Mutating a minibinder against a DUF1905 domain-containing protein

The target is a DUF1905 domain-containing protein from the Bacteroidota/Chlorobiota group.

Target sequence: MATPTGSHRFTAPILRQDYGMKQHYAPIPTDLANDYLAHGIRRIVVTMNGRDVRRAIQSSKDGDRFILLGIPLLREIRAGFGDMVEIIMRPDPEPDLVDLGEEFTAVLELDDEAAERFYAMTPGRQRSLALYVTSAKRTETRIARALELAEKIRTRTLYGDRKKEG

Starting binder: MSIFEEFAKAVGKEKMKKMSPEEIVEALMNFLPLGEIKLGPDETFTTDEKLEFKDKLLEMYEDIKEDGVDMTLEEYLAEMIDMFVED

The predicted pose of the binder on its target:
Amino acid sequence: MATPTGSHRFTAPILRQDYGMKQHYAPIPTDLANDYLAHGIRRIVVTMNGRDVRRAIQSSKDGDRFILLGIPLLREIRAGFGDMVEIIMRPDPEPDLVDLGEEFTAVLELDDEAAERFYAMTPGRQRSLALYVTSAKRTETRIARALELAEKIRTRTLYGDRKKEG
Amino acid sequence: MSIFEEFAKAVGKEKMKKMSPEEIVEALMNFLPLGEIKLGPDETFTTDEKLEFKDKLLEMYEDIKEDGVDMTLEEYLAEMIDMFVED
Repeated sequence: MATPTGSHRFTAPILRQDYGMKQHYAPIPTDLANDYLAHGIRRIVVTMNGRDVRRAIQSSKDGDRFILLGIPLLREIRAGFGDMVEIIMRPDPEPDLVDLGEEFTAVLELDDEAAERFYAMTPGRQRSLALYVTSAKRTETRIARALELAEKIRTRTLYGDRKKEG
Repeated sequence: MSIFEEFAKAVGKEKMKKMSPEEIVEALMNFLPLGEIKLGPDETFTTDEKLEFKDKLLEMYEDIKEDGVDMTLEEYLAEMIDMFVED
């Protein structure tokens, strides 16, 4: 059993799509990424210039493997398009863990019905909804959004809830 | 009619079928006034924050798709707009 369990180190260029939103990305060596994916490991932890982040291995139709690099991350590691970056990659030890932030976590602890429904969703769905809360810069906004989101979950008034039979 | 439905009508069904997910999200962000998507009371998007939001939408949709959730990109975007803009 050759399950990836340790860190793997490689150097990659920071590339940029030349259309649409011009997302930045770093290619992953094909053999390394394919080995991860063959073991069912899509979510990884990567370290770049001392900064750890969680990412998912992305794939193109041509079989290229890569990770997306957001502008805030690039700013923190002081790198950009055309730079070479050393990447240390390992399996995410908790691939289903979703960072809800402390405000949403606290709200769900107080709303059992919302919590039951929320935690029954897939991790990707949970992450997507939590973005509404965690993207807010101010604590009072994160609290207000957490309360609003929990109410919509509890009352089944999310857009997706209203479209469930379509 | 929701804001996403207004957007979809403005683009046109046949044109939207030919657009990549990246193109759809970019067109949607251009359709929305910059100040309609707020990061907090009194805060509006900077250009960099608009690009970050676009990146996040695409990344999160890929997570949803990989999880096997029965949501199209259009349904996903409509829900996100409902939360970020219409409330």

Every structure here is computed, and every gain, loss or lack of change is a prediction rather than a measurement.

The first step makes L39I, M60K, Y76F and A78L in the binder, giving a far poorer predicted binder. No reliable pose emerges, so only the old contacts offer clues. M60 lies against target R127 and S128, where lysine could be repelled by the arginine, and Y76F removes the hydroxyl that bonds to target S128. L39 only grazes the target, and A78 touches its Y159. The starting design remains the template, the best design so far and the base for the next step.

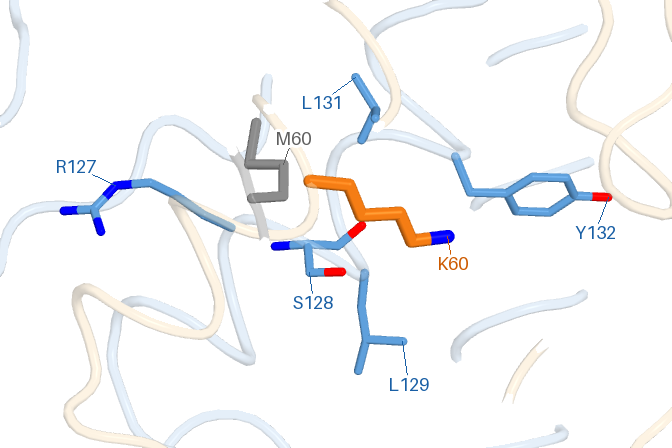
M60K, laid onto the earlier pose beside target R127, S128 and L131, with the old side chain gray, the new one orange and target residues blue. Throughout, dashed lines are the polar contacts of just the one model drawn; the text follows the consensus of the predictions, so the two can differ.

With E5Q and D67S, the modelled interface deteriorates and the binder's placement is uncertain. E5 hardly meets the target, whereas D67, in helix 4, hydrogen-bonds to target T122 and the backbone of G124. An aspartate suits the exposed backbone amides at the start of this target helix, and the shorter, neutral serine may be a poor substitute. Neither mutation is kept.

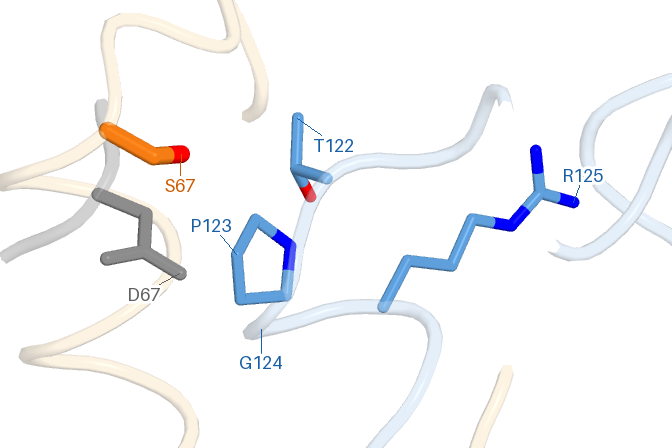
D67S near target T122, P123 and G124.

Combining E43V, D55P, D63E and I64R yields a design predicted to bind more weakly, with no dependable pose. In the template, D63 forms salt bridges with target R42, R43 and R127, I64 rests on target S128, and E43 on target K137. Arginine at 64 would add positive charge beside that arginine cluster, and proline at 55, a marginal contact, could distort helix 4. The causes cannot be separated, and the template stands.

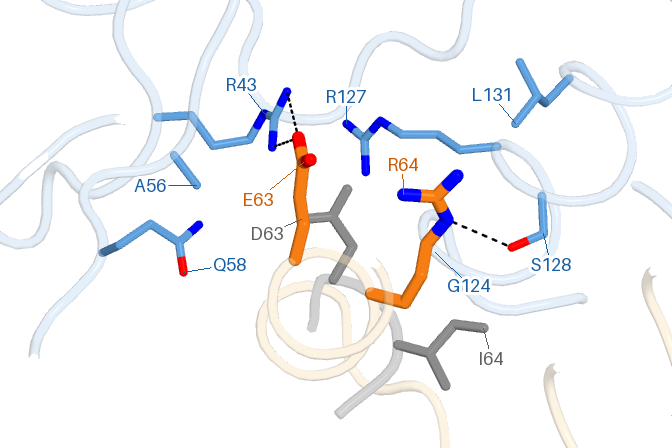
I64R and D63E with target R43, R127 and S128.

E22R and E62Y together make a much poorer predicted binder, which cannot be placed with confidence. Binder E22 only brushes target Y19 and M21, and E62 brushes target R42, so the contacts explain little. Losing negative charge against a basic surface may matter. Both are dropped.

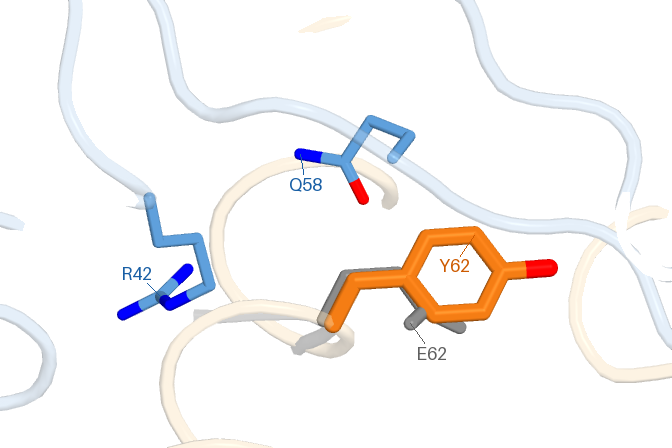
E62Y near target R42 and Q58.

Next come E79H and M83F in helix 5, and the modelled interface deteriorates sharply, leaving no trustworthy pose. E79 pairs with target R125, lies on Y159 and accepts a hydrogen bond from the G160 backbone, a combination histidine is unlikely to reproduce. M83 fits against target L129 and Y132, where a rigid ring may adapt less easily. The template is unchanged.

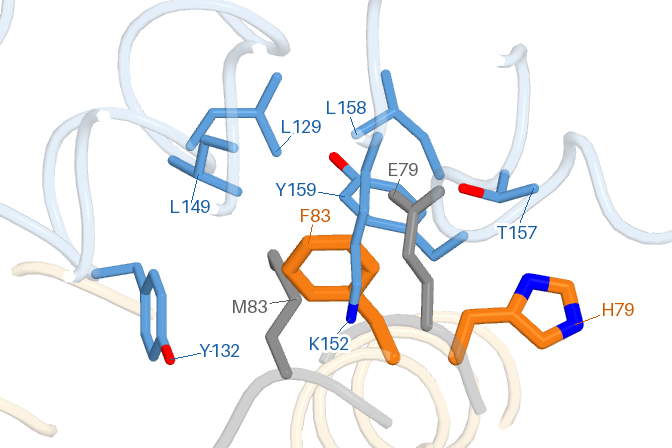
M83F and E79H among target L129, Y132 and Y159.

The variant with E66W and E79Y is predicted to bind more weakly and is set aside. Its pose is unresolved, but both mutations replace an acid next to a target arginine with an aromatic ring: E66 lies against R42, and E79 pairs with R125. Lost charge pairing is a plausible cause.

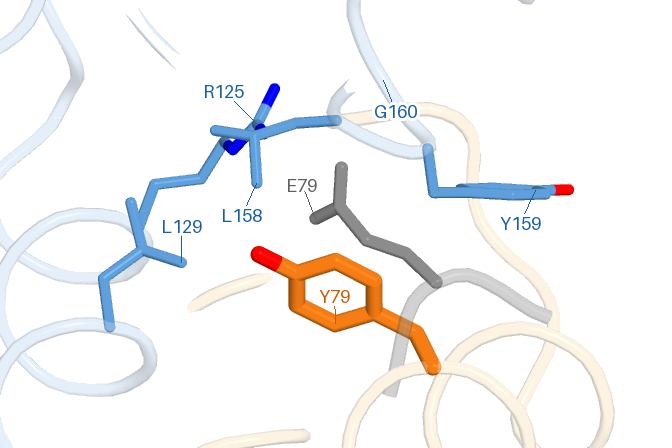
E79Y near target R125, Y159 and G160.

E43R with V69M gives a poorer predicted binder, again without a credible pose. Both are loop positions, E43 touching target K137 and V69 touching target T122. Reversing the charge at 43 probably invites repulsion from target K137 and R138, though the longer methionine could also contribute. Neither is retained.

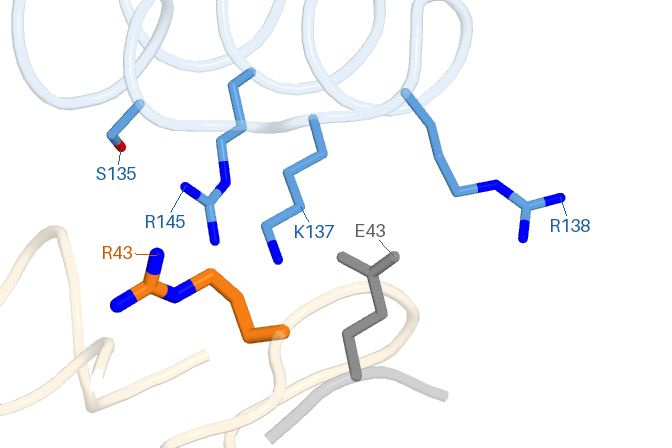
E43R, laid onto the earlier pose, near target K137 and R138.

With E26D and M60H, the modelled interface improves greatly. In helix 3, the shorter D26 preserves the contact with target G20 and the hydrogen bond to the M21 backbone. H60 still lies on target R127 and S128 and also reaches L131, so a flat, largely neutral ring seems to suit this partly polar spot. Elsewhere, binder E22 gains a hydrogen bond to target Y19, M29 meets target M21 and L39 meets target S135, while D82 loses its salt bridge to target K152 and M83 its backbone bond to target Y132. The credit cannot be divided, and both mutations enter the template.

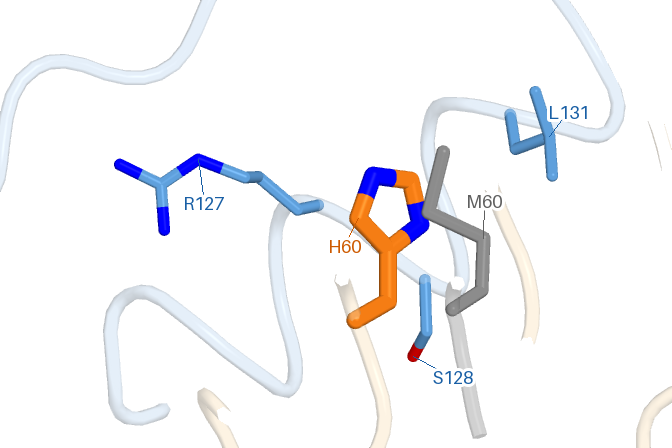
M60H beside target R127, S128 and L131.

D26N and E43M produce a design predicted to bind far more weakly. N26 still touches target G20 and M21 but loses the backbone hydrogen bond, perhaps because an amide is a weaker acceptor than a carboxylate. E43, which in this template touches target K137 and pairs with R138, gives way to a methionine with no lasting contact. Both acids are restored.

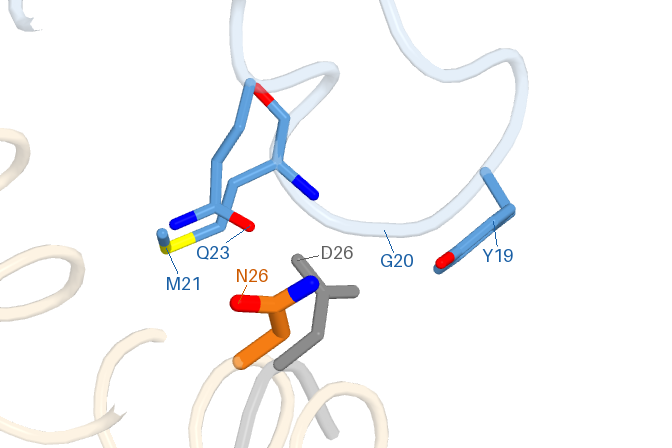
D26N at target Y19, G20 and M21.

After H60N and D63R, the modelled interface deteriorates badly. N60 hydrogen-bonds to target R127 but gives up S128 and L131. R63 trades the salt bridges with the target's arginine cluster for one with D96 and a bond to the P95 backbone, and sits close to the like charge of R43. The binder shifts and helix 3 loses its hydrogen bonds to target Y19 and M21, which the new contacts apparently do not offset. The template stays.

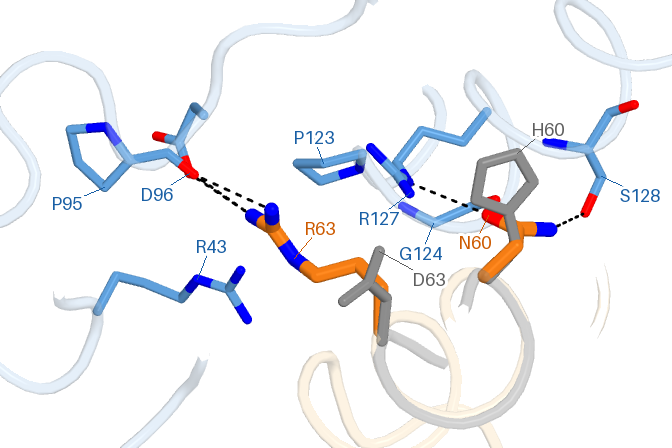
D63R and H60N near target R43, D96 and R127, with the old binder laid onto the new pose.

The pair K18L and E52R is a far poorer predicted binder and is discarded. Binder K18 had a backbone hydrogen bond to target K61, and E52 rested on target P72; neither replacement holds a steady contact. The nearby salt bridge from binder D48 to target R75 also disappears, as does the D26 hydrogen bond. An arginine may be unwelcome so near target R75.

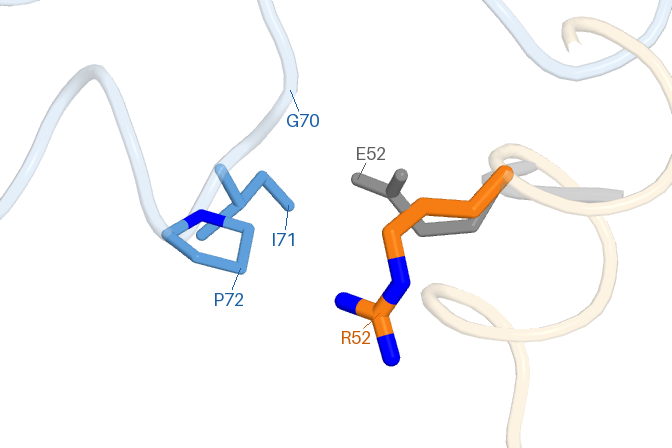
E52R near target G70, I71 and P72.

D55W and M80N lead to much weaker predicted binding. W55 keeps the contact with target L68 but loses the aspartate's hydrogen bond to target Q23. M80 packed against target S128, which the small, polar asparagine scarcely reaches. The pose moves, breaking the binder's D26 and D48 interactions, possibly because of the bulky ring or looser packing at 80. Neither is carried forward.

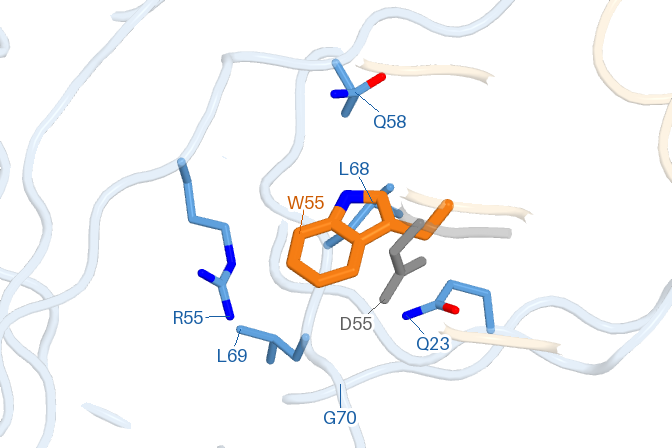
D55W beside target Q23, R55 and L68.

With D26L and K56V, the modelled interface deteriorates severely and no convincing pose remains. A leucine side chain cannot accept the hydrogen bond from the target M21 backbone, and valine is probably too short to cover target L131 as K56 does. The template holds.

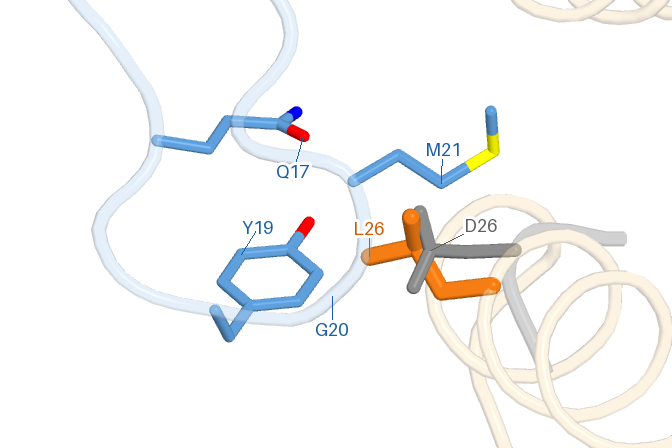
D26L, laid onto the earlier pose, near target G20 and M21.

The set L51V, K56R, E59W and A78R is predicted to bind much more weakly. V51 loses the leucine's packing on target M21 and Q23, and R56 moves from target L131 to S135. W59 exchanges a salt bridge with target R43 for packing on R55, L68 and G70, while R78 stays on target Y159. The binder shifts and gains some contacts, but D26 and M29 let go of target M21, suggesting that the hold on this loop is hard to replace. None is kept.

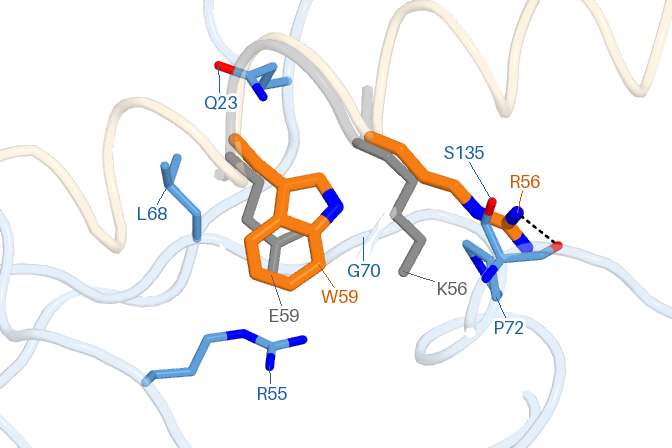
E59W and K56R with target R55, L68 and S135, the old binder laid onto the new pose.

K38M and E79S make a far poorer predicted binder, whose position is uncertain. Binder K38 bonds to target R145 through its backbone, which methionine could in principle do too. Serine at 79 lacks the charge and reach to bridge target R125 and G160, making it the likelier cause, although it is not tested alone. The template is unchanged.

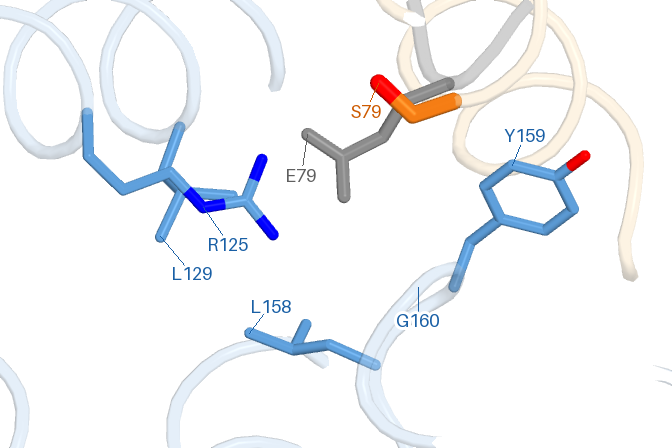
E79S near target R125, Y159 and G160.

With N30M and D82E, the design is predicted to bind more tightly. N30 only skimmed target G20 and M21, whereas methionine packs against both, plausibly adding nonpolar contact along this loop. E82 keeps the aspartate's contact with target Y159 and salt bridge with R162. The visible gain is at 30, but the mutations are not separated, and both join the template.

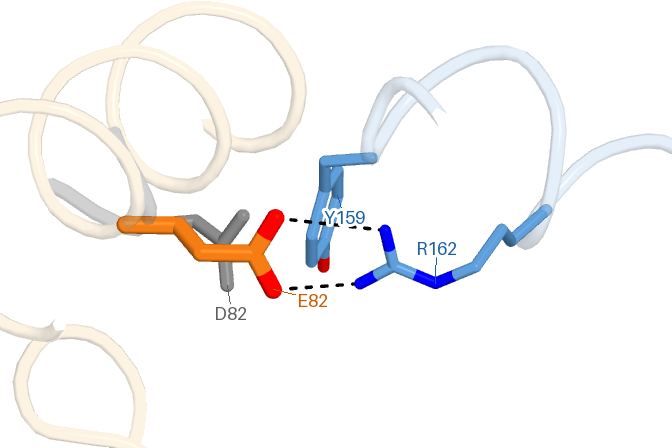
D82E beside target Y159 and R162.

L39N, D55R, A78M and M80V together give a better predicted binder. N39 leaves target S135 and K137 to touch T141 and hydrogen-bond to R145. Binder K38 loses its backbone bond to that arginine but engages target Y132 and E148, while binder S20 and E23 release target K61. M78 and V80 preserve the contacts with target Y159 and S128, respectively. Binder R55 keeps target L68 and also packs against the target's own R55, despite their like charges. The rearranged loop may explain the gain, but no mutation is isolated. All are adopted.

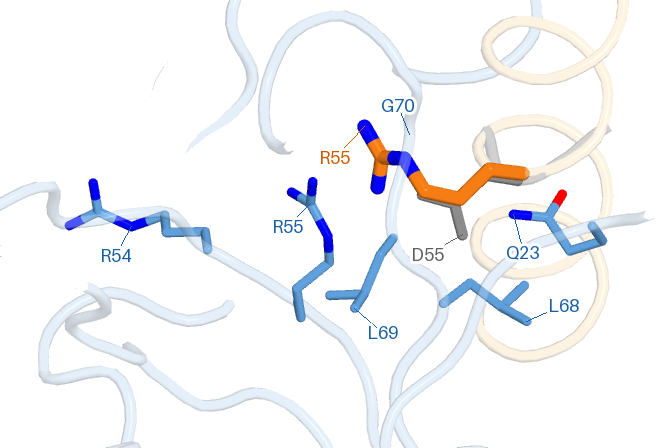
D55R beside target R55 and L68.

This is the best design overall, a far better predicted binder than the start, with a confidently modelled interface. It carries E26D, N30M, L39N, D55R, M60H, A78M, M80V and D82E.

Final binder: MSIFEEFAKAVGKEKMKKMSPEEIVDALMMFLPLGEIKNGPDETFTTDEKLEFKRKLLEHYEDIKEDGVDMTLEEYLMEVIEMFVED

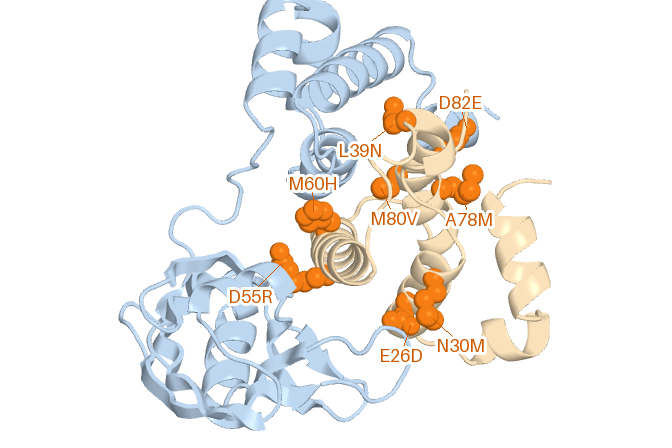
The final complex, with the target pale blue, the binder pale orange and side chains that differ from the start as orange spheres.

Since mutations always came in groups, advice on single positions is inferred. The predictions favor acids facing the target's basic groups: binder D63 at R42, R43 and R127, E79 at R125, D48 at R75, an acid at 82 by R162, and E43 at the K137 and R138 loop. Carboxylates also suit exposed target backbone, with D26 at M21, D67 at G124 and E79 at G160.

Between these anchors, the models favor moderately sized packing residues: binder M29, M30 and L51 around target M21, H60 at R127, the long K56 side chain on L131, methionine or valine at 80 on S128, and M83 and F84 on Y132. A polar asparagine at 39 fits beside target R145.

The predictions argue against removing the acids at 26, 43 and 79, since every variant that does so fares worse. Proline in helix 4, bulky aromatics in place of acids and added positive charge near target arginines also appear only in poorer predicted binders, except that arginine at binder position 55 is accommodated. Above all, the models favor keeping the hold on target G20 and M21, which loosens in every poorer variant whose pose can be read.